Reshaping a minibinder against a Brevibacterium casei glyoxalase-domain protein

The surface covered by the binder was a patch of beta strands and neighboring loops, with aliphatic and aromatic side chains lying beside a glutamate and a glutamine. It belonged to the glyoxalase/fosfomycin resistance/dioxygenase domain-containing protein of Brevibacterium casei.

Target sequence: MPVSPHVFISGGQCAAAFERYRDILGGDLTIALAKDAPPEARMPGAPEDSVMHAELDLGDSRIMGADDPTGTGDAMTGVALFYAAPDPEVAKRIFDVLAEGGEVQMPFAPTFWSAGFGACIDQFGVPWMIDTTQEPAPQ

The starting design was a two-helix minibinder of 65 residues: SAALLAQFLAHLRAVEAMRAQVLREMKKNKDDDDDDDDEKKRLRRRLDFLEYIMRYIVRKYLASQ

This is the structural model for those sequences.
Amino acid sequence: MPVSPHVFISGGQCAAAFERYRDILGGDLTIALAKDAPPEARMPGAPEDSVMHAELDLGDSRIMGADDPTGTGDAMTGVALFYAAPDPEVAKRIFDVLAEGGEVQMPFAPTFWSAGFGACIDQFGVPWMIDTTQEPAPQ
Amino acid sequence: SAALLAQFLAHLRAVEAMRAQVLREMKKNKDDDDDDDDEKKRLRRRLDFLEYIMRYIVRKYLASQ
């Protein structure tokens, strides 16, 4: 069973974040809301539309998440979600859309190790590294 | 090779420059005694990720040796 990242999204934005990830990356999205759980399993005061669990199944991998239950969630640090697309045009499109409303850390461009690589923090505070599986042109 | 080293250094320096810019912004916010905690968290997050990107670039260079 593969290791899958689980992210906590601040500000009640988990559903919006995972719907956007599905639009960008494809896959099968499943969302379980607080109102779908038995009352004894709900956090007191949690909104009915709070996401208890989100899962985006990409086939060989998955991303999981939930709305941050504490309301005091710190920014994600020390991690990044790594995604490689088959060619640099596809990877650049994914990078540009993920970076919308967020912050570019390393602009997407060819590097000495990749035909295209970039890094950003998306509008939901999730850090991404976007790579290309195609080899760079010979140097 | 000399060409590979030059490319490595160029990428590393570009990220270092952005890291230096974020550090300047962090010092400006700290001196203003502003209570915008979200902005401080945003800048810290950027700074930390830039540091990790620099390390990632170094690892890619070392792996190419």

Each step applied one or more swaps to the incumbent, the best design so far. Every gain, loss and tie below was a computational estimate, as was every structure, and nothing was measured. All swaps and all residues numbered up to 65 refer to the binder, and higher numbers to the target.

1. Q7A/M18V/R46Q/D48N replaced Gln7 on target Phe112, Met18 on Gln105, Asp48 near Thr77, and Arg46, which salt-bridged Glu103 and hydrogen-bonded to Gln105 and the Val104 backbone. Judged against the incumbent, the set conferred no real change in predicted binding and was dropped. Gln46 kept a hydrogen bond to Gln105 but lost the salt bridge, while binder Phe49 gained Cys120. Losses and gains may have cancelled.

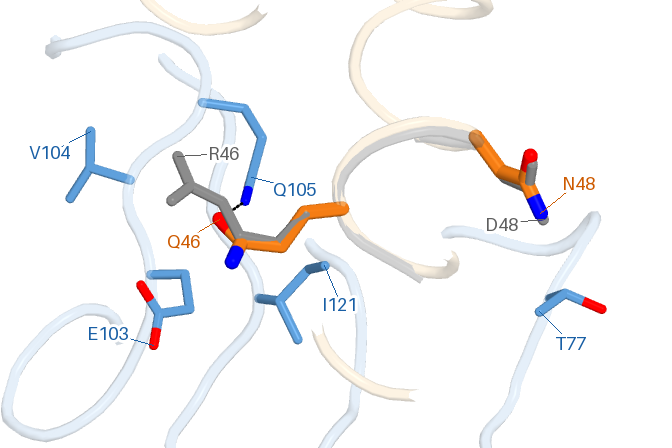
R46Q and D48N near target Thr77, Glu103 and Gln105, with old side chains gray, new ones orange and target residues blue. Here and below, any dashes link polar atoms that lie close in one sampled model; the text follows the consensus of the predictions, so the two can differ.

2. L4D/F8S/R45Y/R46E changed Leu4 and Phe8, both on target Phe112, Arg45 on Ala75 and Ile121, and Arg46 on Glu103 and Gln105. When binding was modelled, the result was a loss relative to the incumbent. No reliable pose emerged. Stripping hydrophobic cover from Phe112 and putting an acid beside Glu103 were both plausible causes.

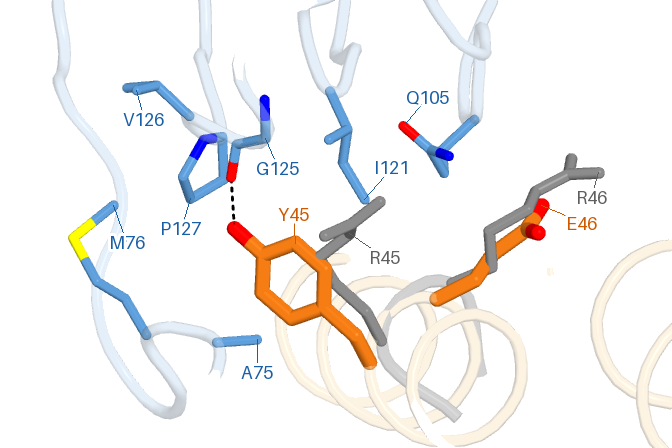
R45Y and R46E with target Ala75, Gln105 and Ile121.

3. Q7D/L50S/I53K/I57L altered Gln7 on target Phe112, Leu50 on Gln105, Ile53 on Gln105, Met106 and Ala119, and Ile57 on Met106, Phe112 and Trp113. The model returned severely impaired binding. It could not place the binder with confidence, perhaps because Lys53 brought a charge into a largely nonpolar patch.

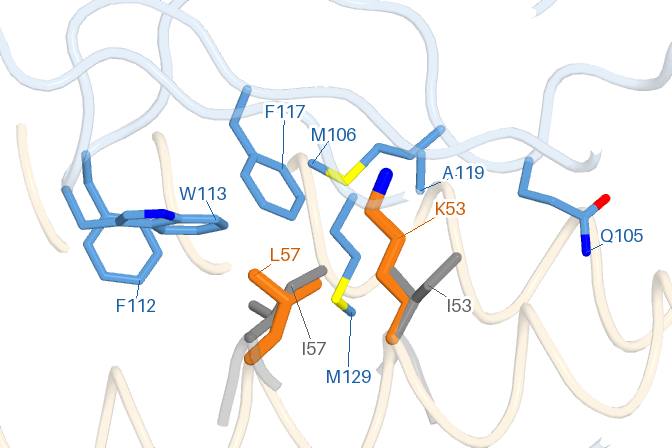
I53K and I57L laid onto the earlier pose, with target Met106, Trp113 and Ala119.

4. H11N/Y52M replaced His11, which lay against target Thr111 and Phe112, and Tyr52, which rested on Gly78. Carrying both, the binder formed a stronger predicted interaction and became the incumbent. Asn11 hydrogen-bonded to the Phe112 backbone, Met52 reached Val79 as well as Gly78, and binder Tyr56 gained Phe82 and a hydrogen bond to Asp131, although some Gln105 contacts lapsed. The short amide may have suited the loop backbone, but neither swap was tested alone.

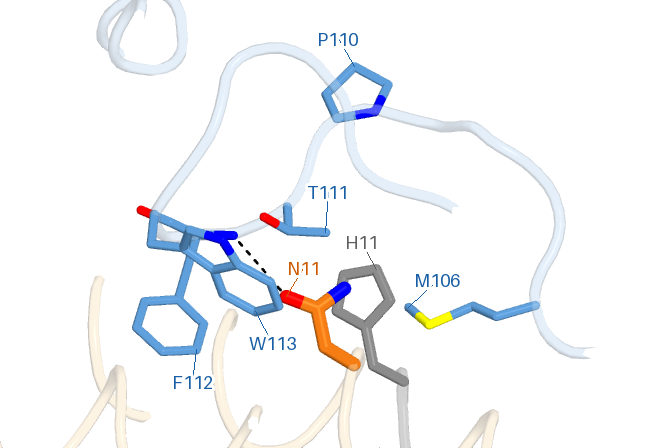
H11N beside target Thr111, Phe112 and Trp113.

5. M18V shortened a side chain that now only grazed target Gln105 and Pro107. Compared with the incumbent, it conferred improved binding in the model and was kept. Val18 settled against Gln105, and binder Arg46 and Ile53 recovered their lapsed contacts there, while Tyr56 gave up its new ones. The compact valine probably let both helices sit better around Gln105.

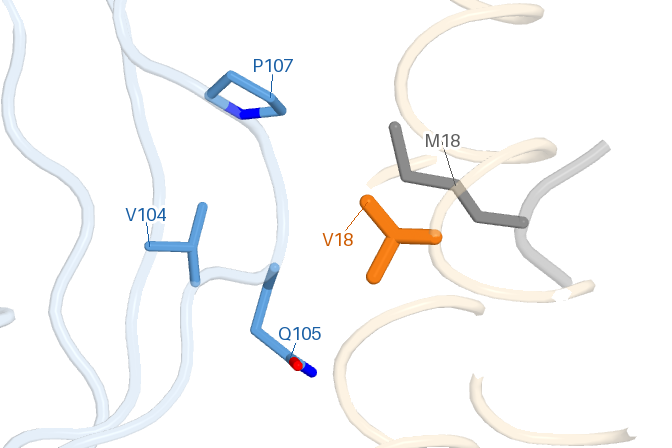
M18V with target Val104, Gln105 and Pro107.

6. Q7A/A14P/R55D/Y56F involved Gln7 on target Phe112, Ala14 just brushing Pro107, Arg55 with no steady partner, and Tyr56 on Trp113, Phe117 and Met129. Computed binding showed a gain over the incumbent, and all four were carried forward. Pro14 packed against Pro107, Phe56 kept the tyrosine's partners, and Ala7 hardly reached Phe112. The nonpolar contact between proline rings was one possible explanation.

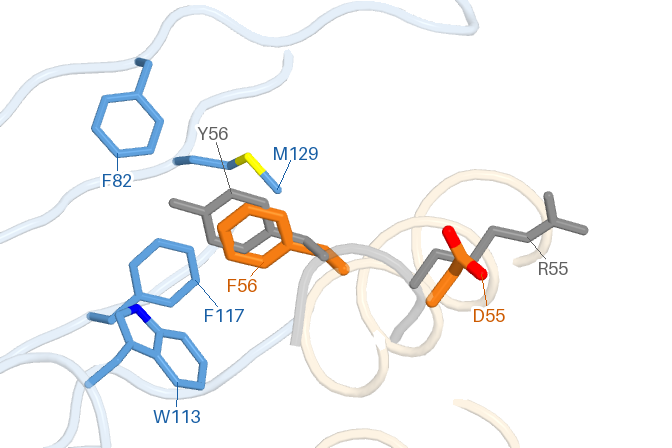
Y56F and R55D with target Trp113, Phe117 and Met129.

7. L4Q/A7Q/N11D/K60A changed Leu4 and Ala7 by target Phe112, Asn11 on its backbone, and Lys60 across Phe112 and Trp113. The prediction was greatly impaired binding, with no trustworthy pose. Reduced nonpolar cover on this aromatic loop may have contributed, as may losing the asparagine's side-chain hydrogen-bond donor.

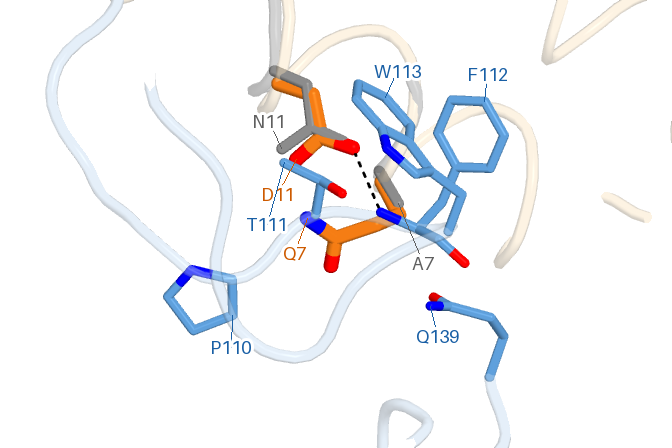
N11D and A7Q near target Thr111, Phe112 and Trp113.

8. N11Y/F49S/K60L replaced Asn11 and Lys60 at the same loop, plus Phe49, which sat among target Ala80, Gln105, Ile121 and Pro127. With these swaps, the modelled interaction was far weaker than the incumbent's. The binder's placement was uncertain. Serine probably left the phenylalanine's hydrophobic seat empty, though a bulky Tyr11 could also have hurt.

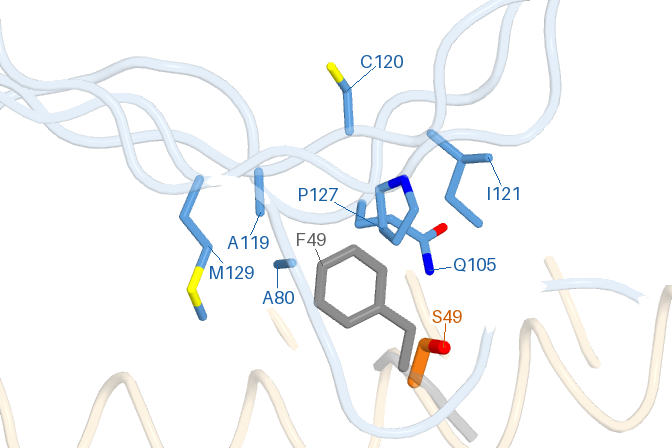
F49S laid onto the earlier pose, among target Ala80, Ile121 and Pro127.

9. M54I changed a methionine with no lasting target contact. Set against the incumbent, it conferred essentially no change in predicted binding and was not kept. Ile54 found no partner either, which likely explained the tie.

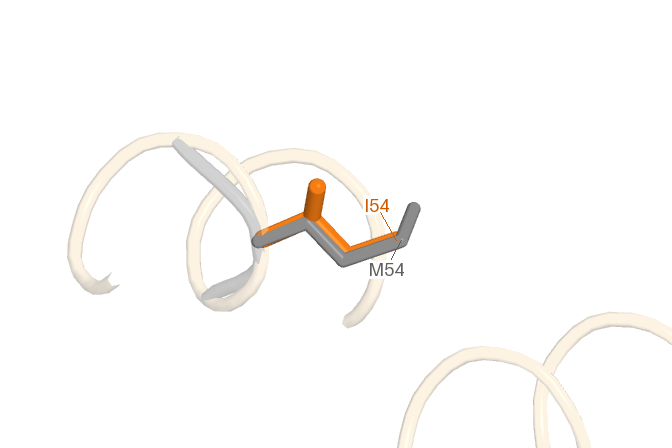
M54I, with no target residue close enough to draw.

10. N11D/P14A/V18N/R45L altered Asn11 on target Thr111 and Phe112, Pro14 on Pro107, Val18 lightly touching Val104 and Gln105, and Arg45 on Ala75 and Ile121. The computed result for binding was a large loss. Asp11 and Leu45 kept the old contacts and Asn18 hydrogen-bonded to the Gln105 backbone, but Ala14 left Pro107. Elsewhere in the binder, Ile53 lost Met106, Arg46 its bond to Val104, and Lys41 a salt bridge to Asp74. The cost may have been spread across both helices.

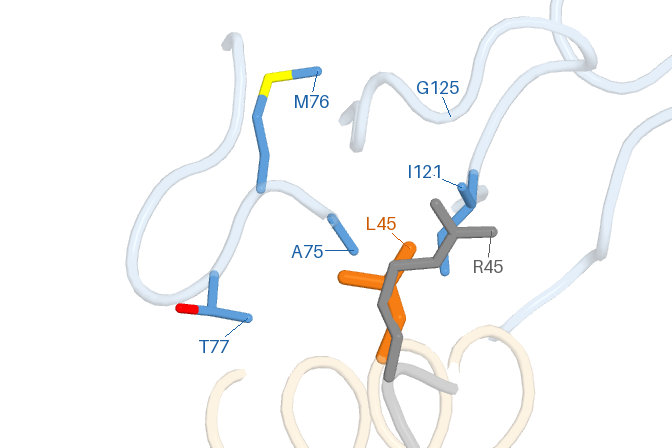
R45L beside target Ala75 and Ile121.

11. R13E/E16Y/E25Q/R44E swapped four residues without steady target partners. The model's output was improved binding, making this the incumbent. The new residues also stayed off the target, so contacts did not explain the gain. The binder's more negative net charge might have mattered.

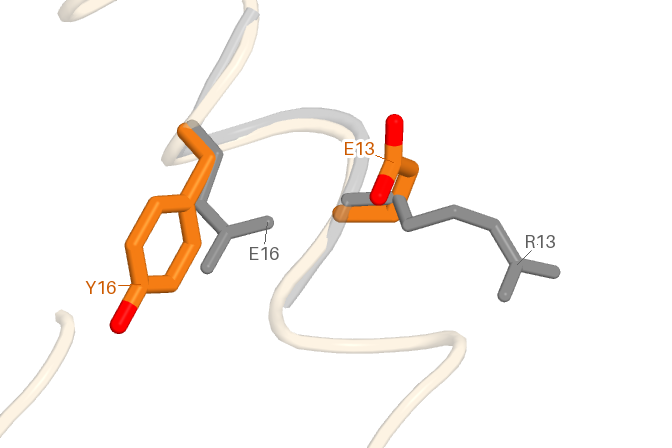
R13E and E16Y, with no target residue in drawing range.

12. S64L replaced a serine that skimmed target Phe112. Carrying it, the binder roughly matched the incumbent's predicted interaction, and the serine stayed. Leu64 lay against Phe112 while the salt bridge from binder Lys41 to Asp74 disappeared. Extra cover on an already surrounded ring perhaps added little.

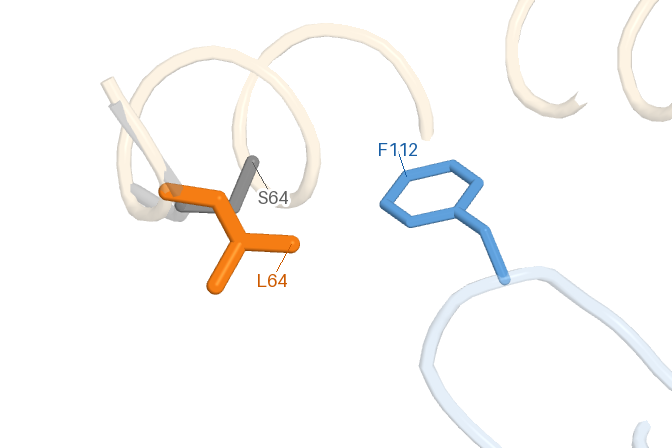
S64L next to target Phe112.

13. R46W/L50V/I53M/I57L changed Arg46, with its bonds to target Glu103, Val104 and Gln105, along with Leu50 on Gln105, Ile53 on Gln105, Met106 and Ala119, and Ile57 on Met106 and Trp113. Judged against the incumbent, the set conferred diminished predicted binding. Trp46 kept the Val104 hydrogen bond but lost the salt bridge and the bonds to Gln105, and Met53 traded Gln105 for Phe117 and Met129. Added bulk apparently did not compensate for a looser fit around Gln105.

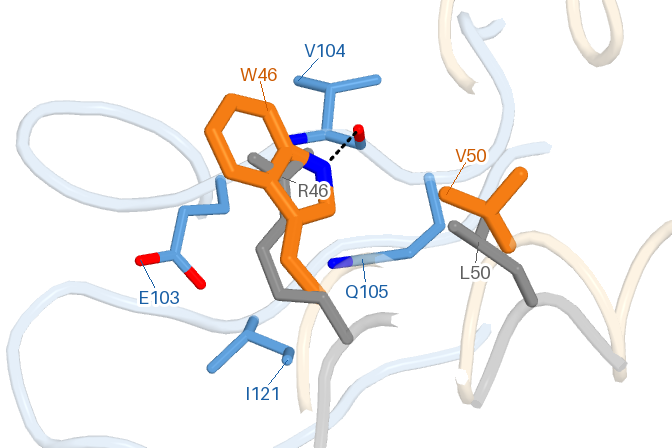
R46W and L50V with target Glu103, Val104 and Gln105.

14. D37E/F56Y/L62E changed Asp37 and Leu62, both off the interface, and Phe56 on target Trp113, Phe117 and Met129. Binding, as modelled, showed a gain, and the variant became the incumbent. Tyr56 kept the same partners, neither glutamate engaged the target, and binder Lys41 lost its salt bridge, leaving the gain unexplained by contacts. Position 56 had now changed in both directions within improving sets, so neither ring was clearly preferred.

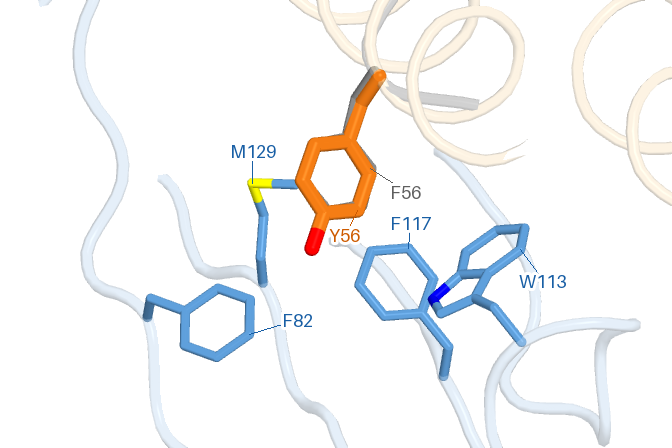
F56Y among target Phe82, Trp113, Phe117 and Met129.

15. A7S/V15K/V18S replaced Ala7 at the edge of target Phe112, Val15 on Met106 and Val18 on Gln105. The model reported sharply impaired binding and no dependable pose. Exchanging two packed valines for charged and polar side chains probably spoiled the first helix's contact face.

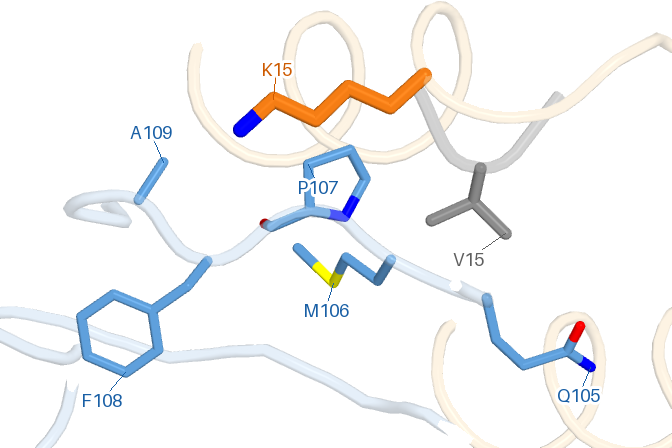
V15K laid onto the earlier pose, near target Gln105, Met106 and Pro107.

16. P14W/M52S/I53H/Y56M altered Pro14 on target Pro107, Met52 on Gly78, Ile53 on Gln105, Met106 and Ala119, and Tyr56 on Trp113, Phe117 and Met129. So changed, the binder formed a much weaker predicted interaction than the incumbent. Its position was unresolved, so crowding by Trp14 or a polar His53 in a nonpolar site remained conjectures.

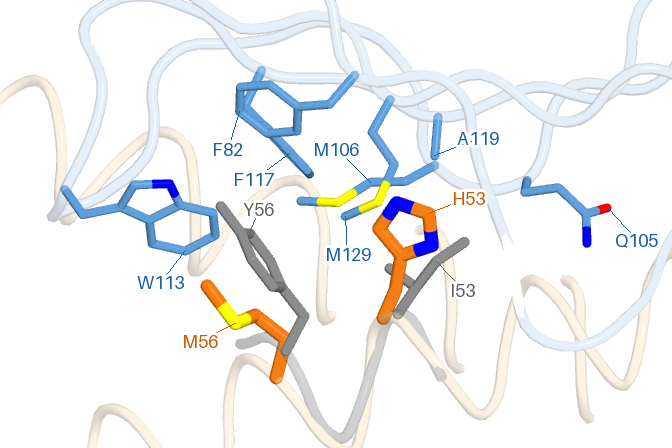
Y56M and I53H laid onto the earlier pose, with target Met106, Trp113 and Phe117.

17. K30E reversed the charge of a lysine that had no regular target partner. Relative to the incumbent, it conferred no appreciable change in computed binding and was set aside. Glu30 also stayed clear, suggesting that added negative charge was not enough in itself.

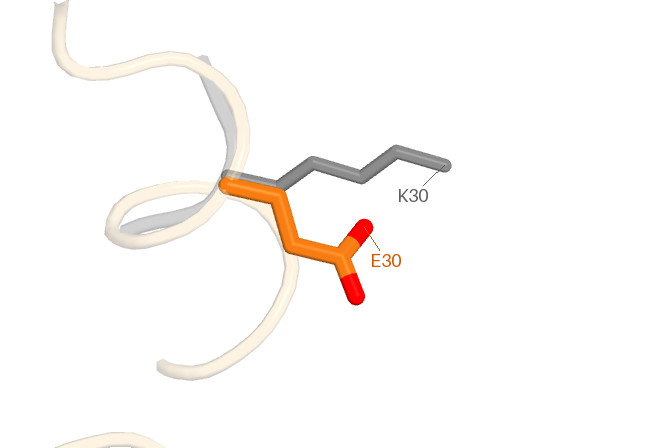
K30E, with no target residue near enough to show.

18. Q21E replaced a glutamine outside the interface. The predicted result for binding was near parity, and the incumbent stood. Glu21 made no steady contact, so it presumably had little to influence.

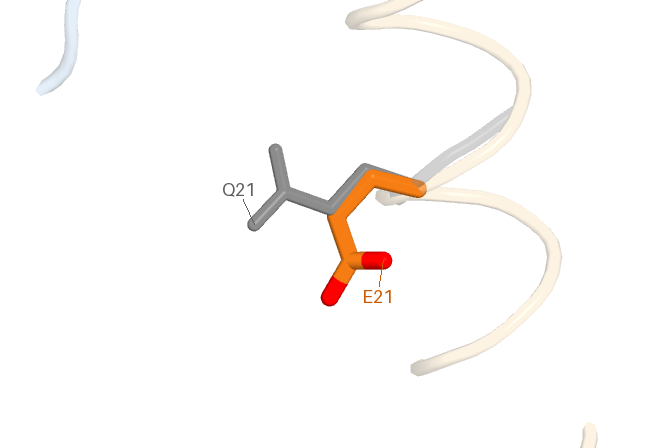
Q21E, with no target residue close enough to appear.

19. A3I/N11T/R46L/K60T changed the noncontacting Ala3, Asn11 on target Thr111 and Phe112, Arg46 on Glu103 through Gln105, and Lys60 on Phe112 and Trp113. The model gave heavily impaired binding, without a credible pose. Removing polar anchors from the strand and the loop together was a likely cause.

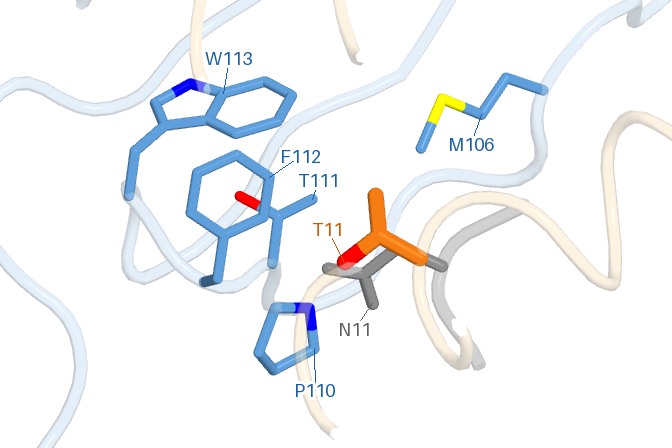
N11T beside target Thr111, Phe112 and Trp113.

The best design was the one from step 14, with a confidently modelled interface and far better predicted binding than the start. It carried Q7A/H11N/R13E/A14P/E16Y/M18V/E25Q/D37E/R44E/Y52M/R55D/L62E.

Final sequence: SAALLAAFLANLEPVYAVRAQVLRQMKKNKDDDDDDEDEKKRLERRLDFLEMIMDYIVRKYEASQ

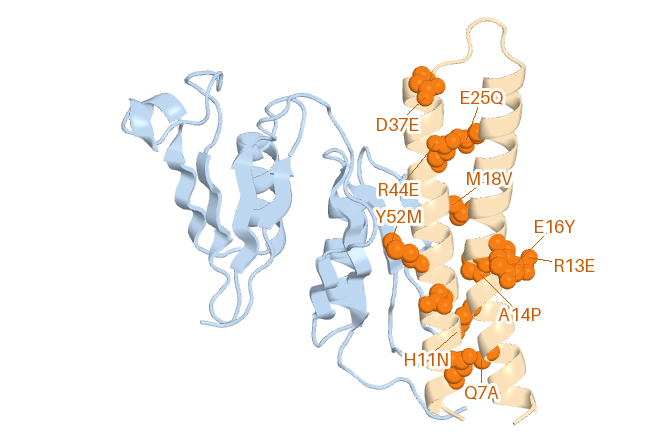
The final complex, with the target pale blue, the binder pale orange and side chains that differ from the start as orange spheres.

Overall, the predictions favored a nonpolar center on the binder: aromatic Phe49 against target Ala80, Ile121 and Pro127, aliphatic Val15, Leu50, Ile53 and Ile57 around Gln105 and Met106, and tyrosine or phenylalanine at 56 by Trp113 and Phe117. Binder Leu4, Phe8, Lys60 and Tyr61 surrounded target Phe112. Compact Val18 was the only swap shown to help by itself, while Asn11, Pro14 and Met52 arrived in improving sets.

The favored polar anchors were binder Asn11 on the Phe112 backbone and Arg46 on Glu103 through Gln105, although glutamine at 46 was tolerated in one combination. The predictions argued against charged or polar residues at 15, 18, 49 and 53, acidic or hydrophobic ones at 46, and thinning the cover that positions 4, 8 and 60 gave Phe112. Each of those warnings came from several swaps made together, so the share of any one position remained uncertain.